Mutating a minibinder against a Thermoplasma DUF302 protein

An aspartate with arginines close around it marked one end of the binding site on the target, a DUF302 domain-containing protein from Thermoplasma. From there the site ran across largely hydrophobic strands to a helix presenting methionine, asparagine and isoleucine.

The target sequence was: MEEYVDIVSRYTFDETVSALDRIIRDRNLIRFAVFDHRMNAENIGLQMNNCIVFVFGNPAIGTIMMQRDPSLGIELPSKILIYELDHKTHVRFRPLSWKFDDTAATEAMNKLNSVVEAIARECAGMK

The starting binder, 85 residues long, was: SERDRRFARVVRNFNRLVRRFHANMRARRRTGDPGRRDYLYSRARLEVAWAEQNLRFLESLRGPDDPTVRRLRRQLRRLKRALAQ

The predicted pose of the binder on its target:
């Protein structure tokens, strides 16, 4: 069973989204995409709760891992989901759990997981 | 047609994003608070990203050479330039 980390934000939805964008930028990470699921639904006449996915990362980190196992390309770049449920804003991600035979790729994965969790906690107003 | 209704809806959503961009950039010019300025800048950046996504959807509906698509593409380029300044 894959484990997700799900954090209730201390901020509003819009504040959490804006904080995540700022934090990604301030850390010199690349924002590859921002998918606004509610906007996409609205564009075809459907309604849903606020739900936005940020796709971001550092190609140098991801490349280290994918050089060992390119099948990991389906899991990268990192993603953080911000969504509303029951009047609360949630920040959600899934840490990578991947087996490598070498230290450099394992360390890259551990570093990536630590950074993504730190970003998720920071945009949610947690320490 | 459904495709025409969808096209019109997405154009309206694009235009809403443009209005929000300008409102956020105006509000940013009026405040000296660094936190508020950063927030408004992030909103503006996101609105440009979402407008670009809507433009790609409009292209999928009517092609890249549609007169409305061409006009909105030029507007998007102007927003990107304004964001960089």
């Amino acid at each position: 069973m894959e484990e997700y980390v799900d954090i209730v934000s201390r901020y509003t939805f819009d504040e959490t989204v804006s904080a995540l964008d700022r934090i990604i930028r301030d850390r010199n990470l690349i924002r590859f995409a921002v998918f606004d699921h509610r906007m996409n639904a609205e564009n075809i006449g459907l309604q849903m709760n606020n739900c936005i996915v940020f796709v971001f990362g550092n190609p140098a980190i991801g490349t280290i891992m994918m050089q060992r196992d390119p099948s990991l390309g389906i899991e990268l770049p990192s993603k953080i989901l911000i969504y509303e449920l029951d009047h609360k804003t949630h920040v959600r991600f899934r840490p990578l759990s991947w087996k490598f035979d070498d230290t450099a790729a394992t360390e890259a994965m551990n570093k990536l997981n630590s950074v993504v969790e730190a970003i998720a906690r920071e945009c949610a107003g947690m320490k | 047609s459904e495709r025409d209704r969808r096209f019109a809806r997405v154009v309206r959503n694009f235009n809403r994003l443009v209005r929000r961009f300008h409102a956020n950039m105006r509000a940013r010019r009026r405040t000296g608070d660094p936190g508020r300025r950063d927030y408004l800048y992030s909103r503006a950046r996101l609105e440009v990203a979402w407008a670009e996504q809507n433009l790609r959807f409009l292209e999928s509906l009517r092609g890249p050479d549609d007169p409305t698509v061409r006009r909105l593409r030029r507007q998007l380029r102007r927003l990107k330039r304004a964001l960089a300044q």

All structures and changes in binding were computed by a model that judged predicted interfaces, and none was measured. The binder's second helix spanned the site, from target D21 past V34 to N43 and I44, where the first helix joined it. Each step mutated the best design so far, called the working design.

Step 1 changed D to E at position 38 and W to F at position 50, and the pair came out ahead in the prediction. The longer E38 kept its contact with target R22 and reached a salt bridge with R25. F50 lay against target V34, D36 and M39, as the tryptophan had, without the contact to I52. Either mutation could have supplied the gain, and both were carried forward.

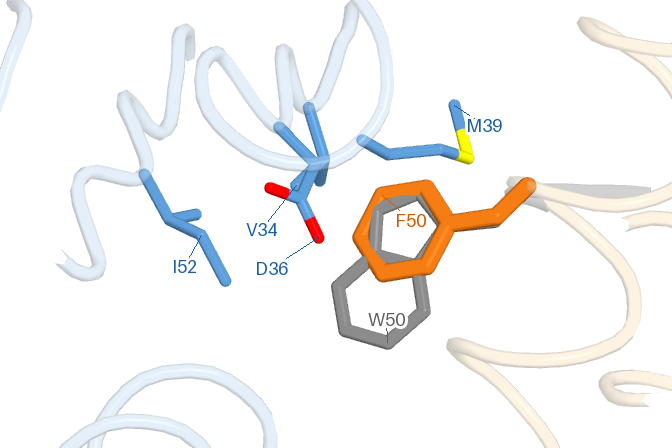
W to F at position 50, with the old side chain gray, the new one orange, and target V34, D36, M39 and I52 blue. These views use one predicted model apiece and draw its polar contacts as dashes; a bond that most other predictions lack is treated as absent in the text.

Step 2, Y to R at position 39, was inferior by the score and was dropped. The tyrosine had rested on target E15 and S18, whereas arginine only grazed S18. Binder R43 also lost its salt bridge to target D14, and new hydrogen bonds nearby apparently did not compensate.

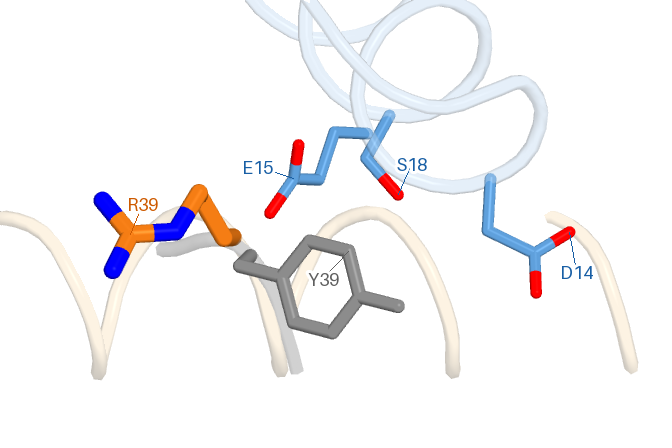
Y to R at position 39, beside target D14, E15 and S18.

Step 3 combined R to W at position 45 with N to G at position 54, and the model rated it far less likely to bind. R45 had formed a salt bridge with target D21, while N54 had touched target M39 and hydrogen-bonded to N43. The variant could not be placed reliably and was discarded. Lost polar contacts or a helix loosened by glycine could each have contributed.

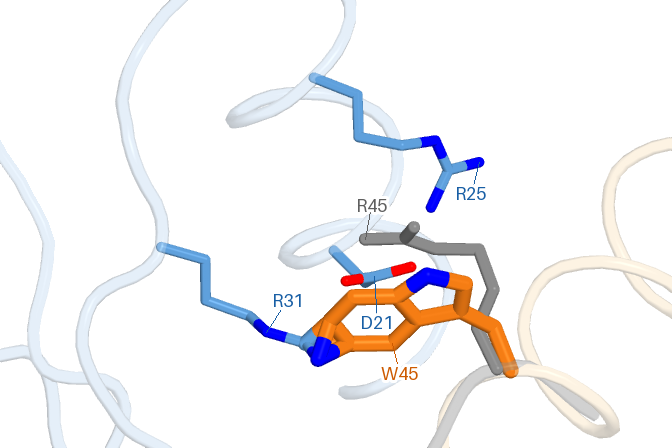
R to W at position 45, with target D21, R25 and R31.

Step 4, R to M at position 43, came out about level in the prediction. Methionine gave up the salt bridge to target D14 but lay against D14 and S18, and neighboring binder residues gained hydrogen bonds. The bridge seemed replaceable, though the working design kept R43.

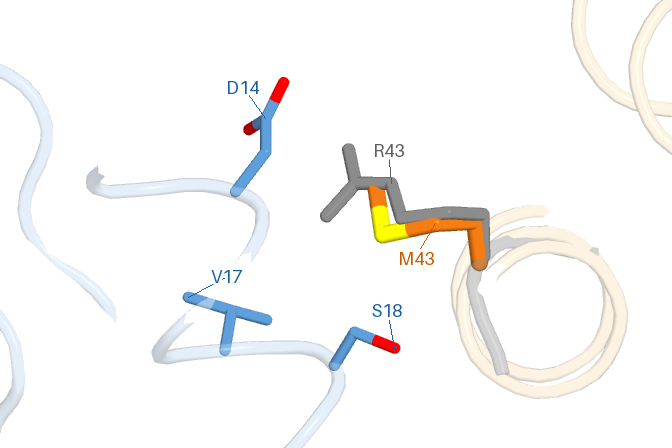
R to M at position 43, near target D14, V17 and S18.

In step 5, Y to P at position 41 fell far behind in the prediction and was rejected. The tyrosine had leaned on target R25, and with proline no dependable binding arrangement emerged. Proline lacks the backbone amide hydrogen that a helix needs, so it probably distorted the second helix.

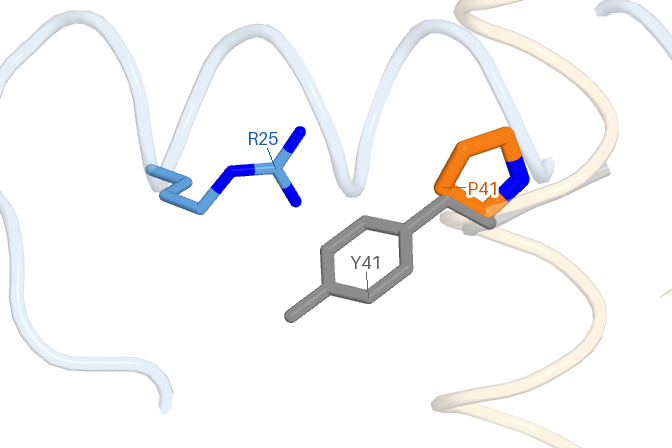
Y to P at position 41, with target R25.

Step 6 changed F to Y at position 50, which was inferior by the score. The ring kept target D36 and M39 but traded V34 for I52. Binder L46 also lost target V34, and binder N54 lost target M39. Accommodating the hydroxyl may have shifted the packing over the strands, and F50 stayed.

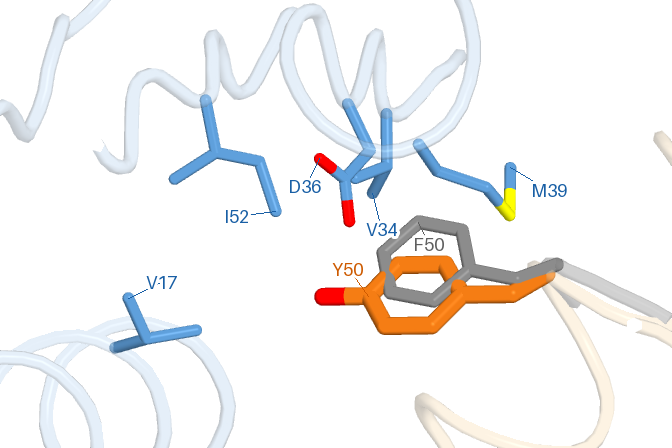
F to Y at position 50, among target V17, V34, D36, M39 and I52.

Step 7, F to W at position 57, made the design more likely to bind, by the model. The larger ring held on to target N43 and I44 and extended to N40, suggesting room for more aromatic surface along this helix. Binder R9 also reached target I44, and binder S42 hydrogen-bonded to target R25. W57 joined the working design.

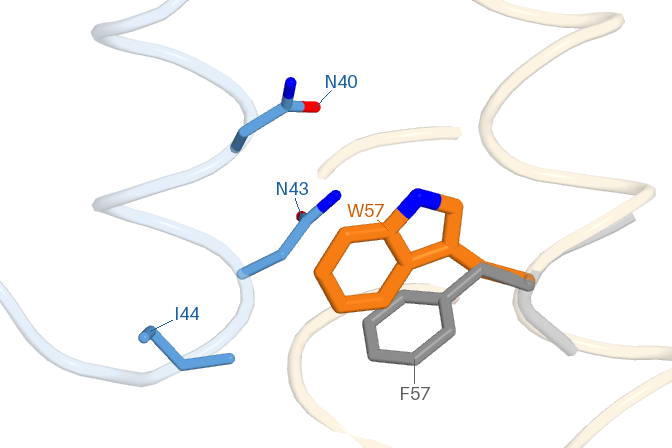
F to W at position 57, beside target N40, N43 and I44.

Step 8, A to S at position 49, left the score essentially unchanged. Alanine had only brushed target R31 and V34, while serine hydrogen-bonded to R31. The cost of desolvating the hydroxyl may have cancelled that gain. Binder F50 also lost target I52, a contact that came and went between models. A49 was retained.

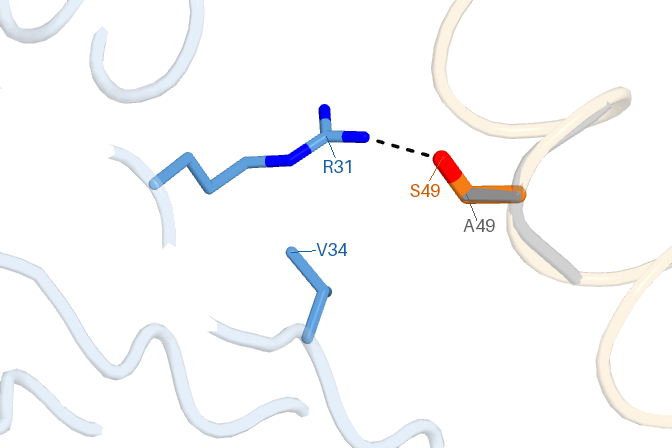
A to S at position 49, near target R31 and V34.

Step 9 paired E to L at position 38 with Y to H at position 41 and came out behind in the prediction. Leucine still touched target R22 but could not form the salt bridge to R25, and histidine hardly reached R25. The hydrogen bond from binder S42 to that arginine went too. A looser hold on R25 was the likely cause, and neither mutation was kept.

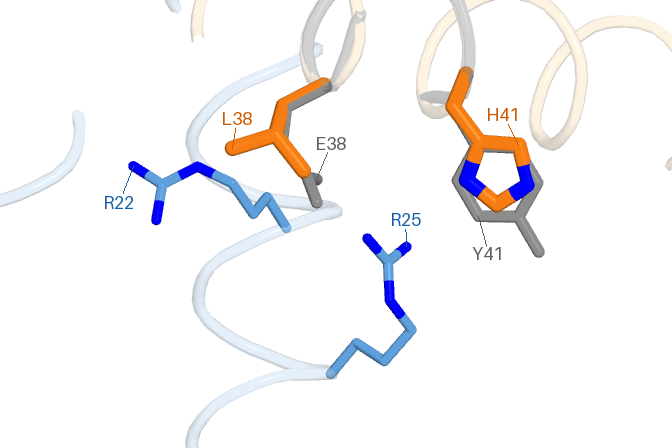
E to L at position 38 and Y to H at position 41, with target R22 and R25.

Step 10, R to I at position 6 in the first helix, was superior by the score and was adopted. Both side chains lay against target I44, but a branched hydrocarbon was plausibly a better partner for it than a flexible, charged arginine. The gain came despite binder R9 losing its hydrogen bond to the backbone of target N43.

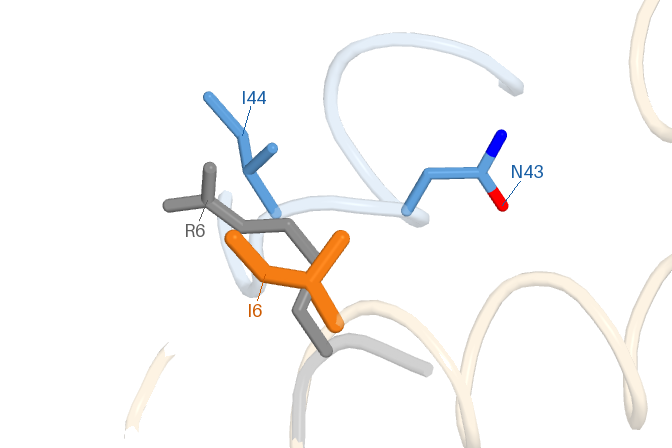
R to I at position 6, beside target N43 and I44.

In step 11, Q to F at position 53 came out ahead in the prediction. Glutamine had hydrogen-bonded to the backbone of target V34, whereas phenylalanine settled against F35 and N40. Burying one aromatic ring against another apparently outweighed the lost bond, and F53 was carried forward.

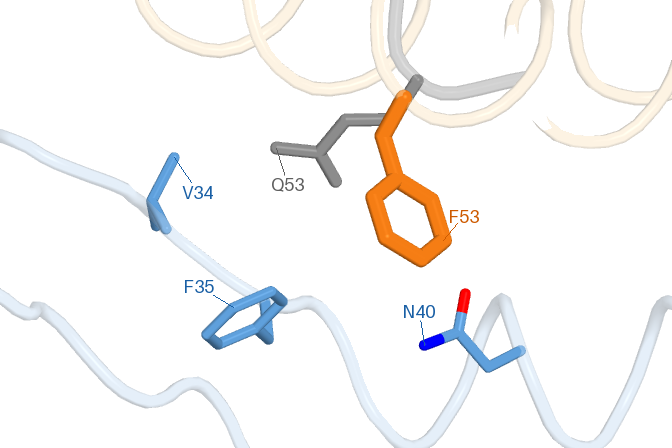
Q to F at position 53, with target V34, F35 and N40.

Step 12, F to Y at position 53, left the design less likely to bind, by the model. Tyrosine met the same target residues, F35 and N40, so the contacts did not explain the drop. Its hydroxyl may have been costly to bury. F53 remained.

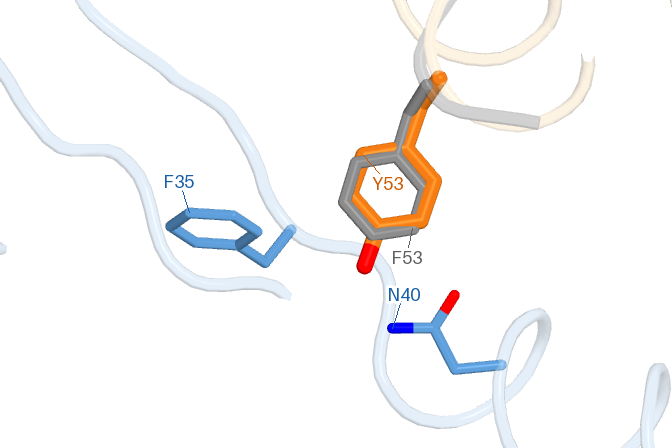
F to Y at position 53, beside target F35 and N40.

Step 13 changed V to A at position 10 and was inferior by the score. Valine had pressed on target N43 from the first helix, and alanine scarcely reached it. The shorter side chain probably left a gap, which a new hydrogen bond from the backbone of binder Y39 to target S18 did not offset. V10 stayed.

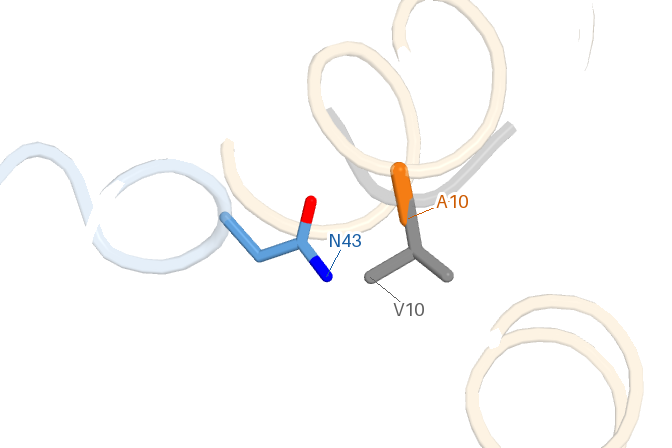
V to A at position 10, near target N43.

Step 14, R to Q at position 45, came out far behind in the prediction and was discarded. Arginine had paired with target D21 and lain along R25, despite the nearby positive charges of R25 and R31. Glutamine made only glancing contact with all three. The salt bridge and packing appeared to be worth much more than any relief from repulsion.

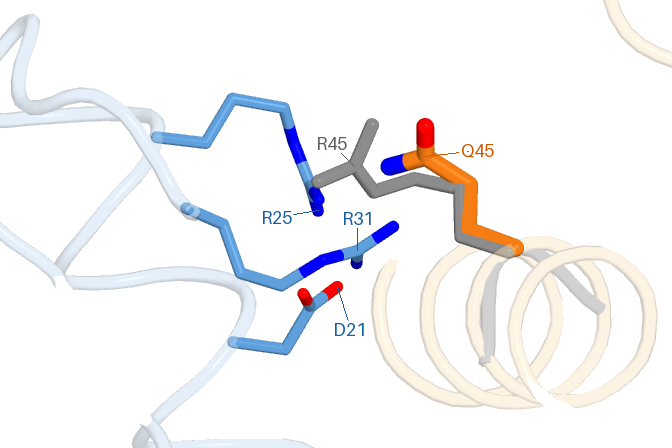
R to Q at position 45, with target D21, R25 and R31.

In step 15, L to Y at position 46 made binding far less likely, by the model. Leucine had nestled among target D21, V34 and F54, where helix met strands. The variant yielded no trustworthy complex, probably because the space was too tight for a rigid ring with a polar tip. L46 was kept.

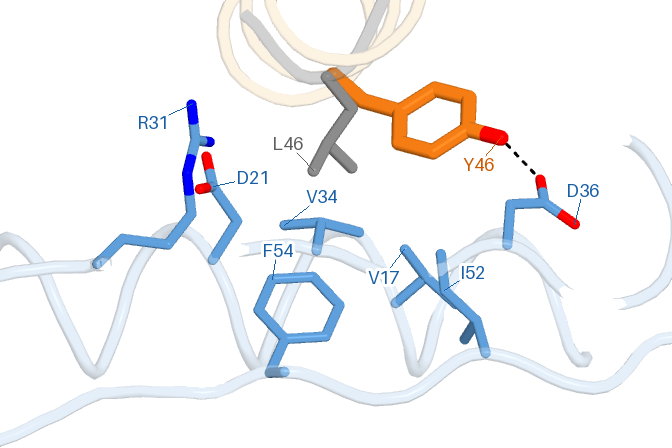
L to Y at position 46, among target V17, D21, R31, V34, D36, I52 and F54.

Step 16, L to Q at position 17, was far inferior by the score and was dropped. Leucine had lain against target M39, which glutamine only skimmed. Binder N13 lost M39 as well, and binder L46 lost target V34. The spread of these losses suggested that a polar residue here also disturbed how the two binder helices sat together.

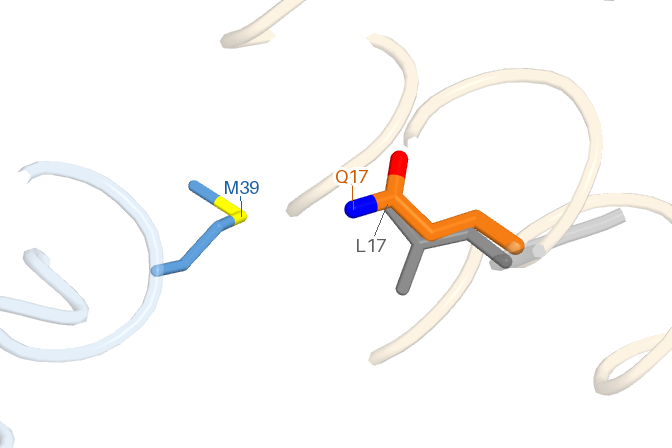
L to Q at position 17, beside target M39.

Step 17, R to N at position 9, roughly tied with the working design in the prediction. Asparagine stayed against target N43 and hydrogen-bonded to its backbone but gave up the contact with G45. The exchange seemed even, and R9 remained.

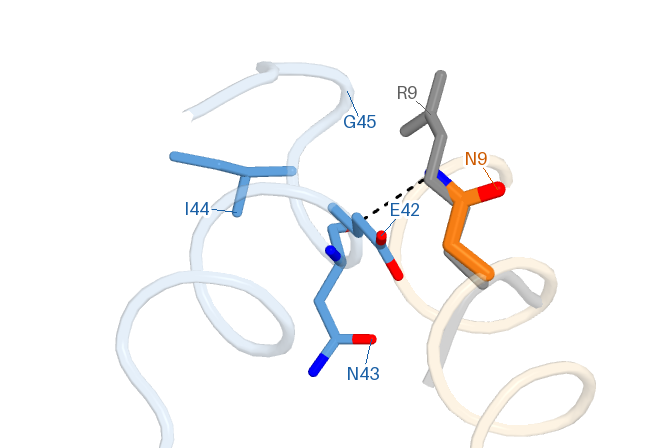
R to N at position 9, near target E42, N43, I44 and G45.

The best design overall was the one reached in step 11, which came out far ahead of the start in the prediction and had a confidently modelled interface. It carried R to I at position 6, D to E at position 38, W to F at position 50, Q to F at position 53 and F to W at position 57.

Its sequence was: SERDRIFARVVRNFNRLVRRFHANMRARRRTGDPGRREYLYSRARLEVAFAEFNLRWLESLRGPDDPTVRRLRRQLRRLKRALAQ

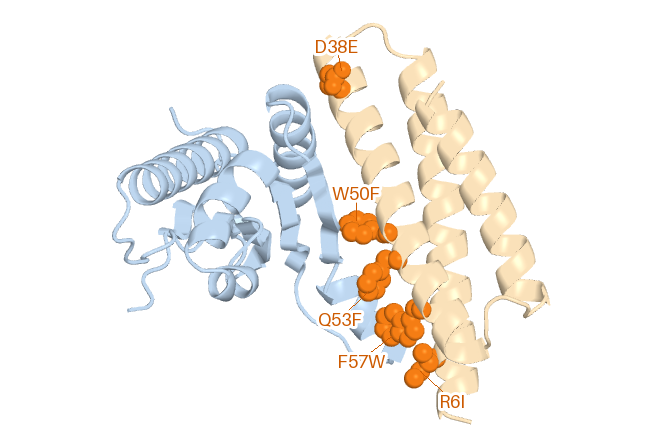
The final complex, with the target pale blue, the binder pale orange and the side chains that differ from the start as orange spheres.

At the charged end of the site, the predictions favored a binder with arginine at position 45 to pair with target D21. Around it they favored tyrosine at 39 over target E15 and S18, and glutamate at 38 together with tyrosine at 41 beside target R25. Over the strands they preferred leucine at 46 and phenylalanine at 50 and 53. Against the target helix running from M39 to I44, they favored hydrophobic side chains: isoleucine at 6, valine at 10, leucine at 17 and tryptophan at 57.

Binder positions 9, 43 and 49 each tolerated the one alternative tried. The predictions argued against tyrosine at 46, 50 or 53, glutamine at 17 or 45, arginine at 39, a smaller side chain at 10, and proline within the second helix.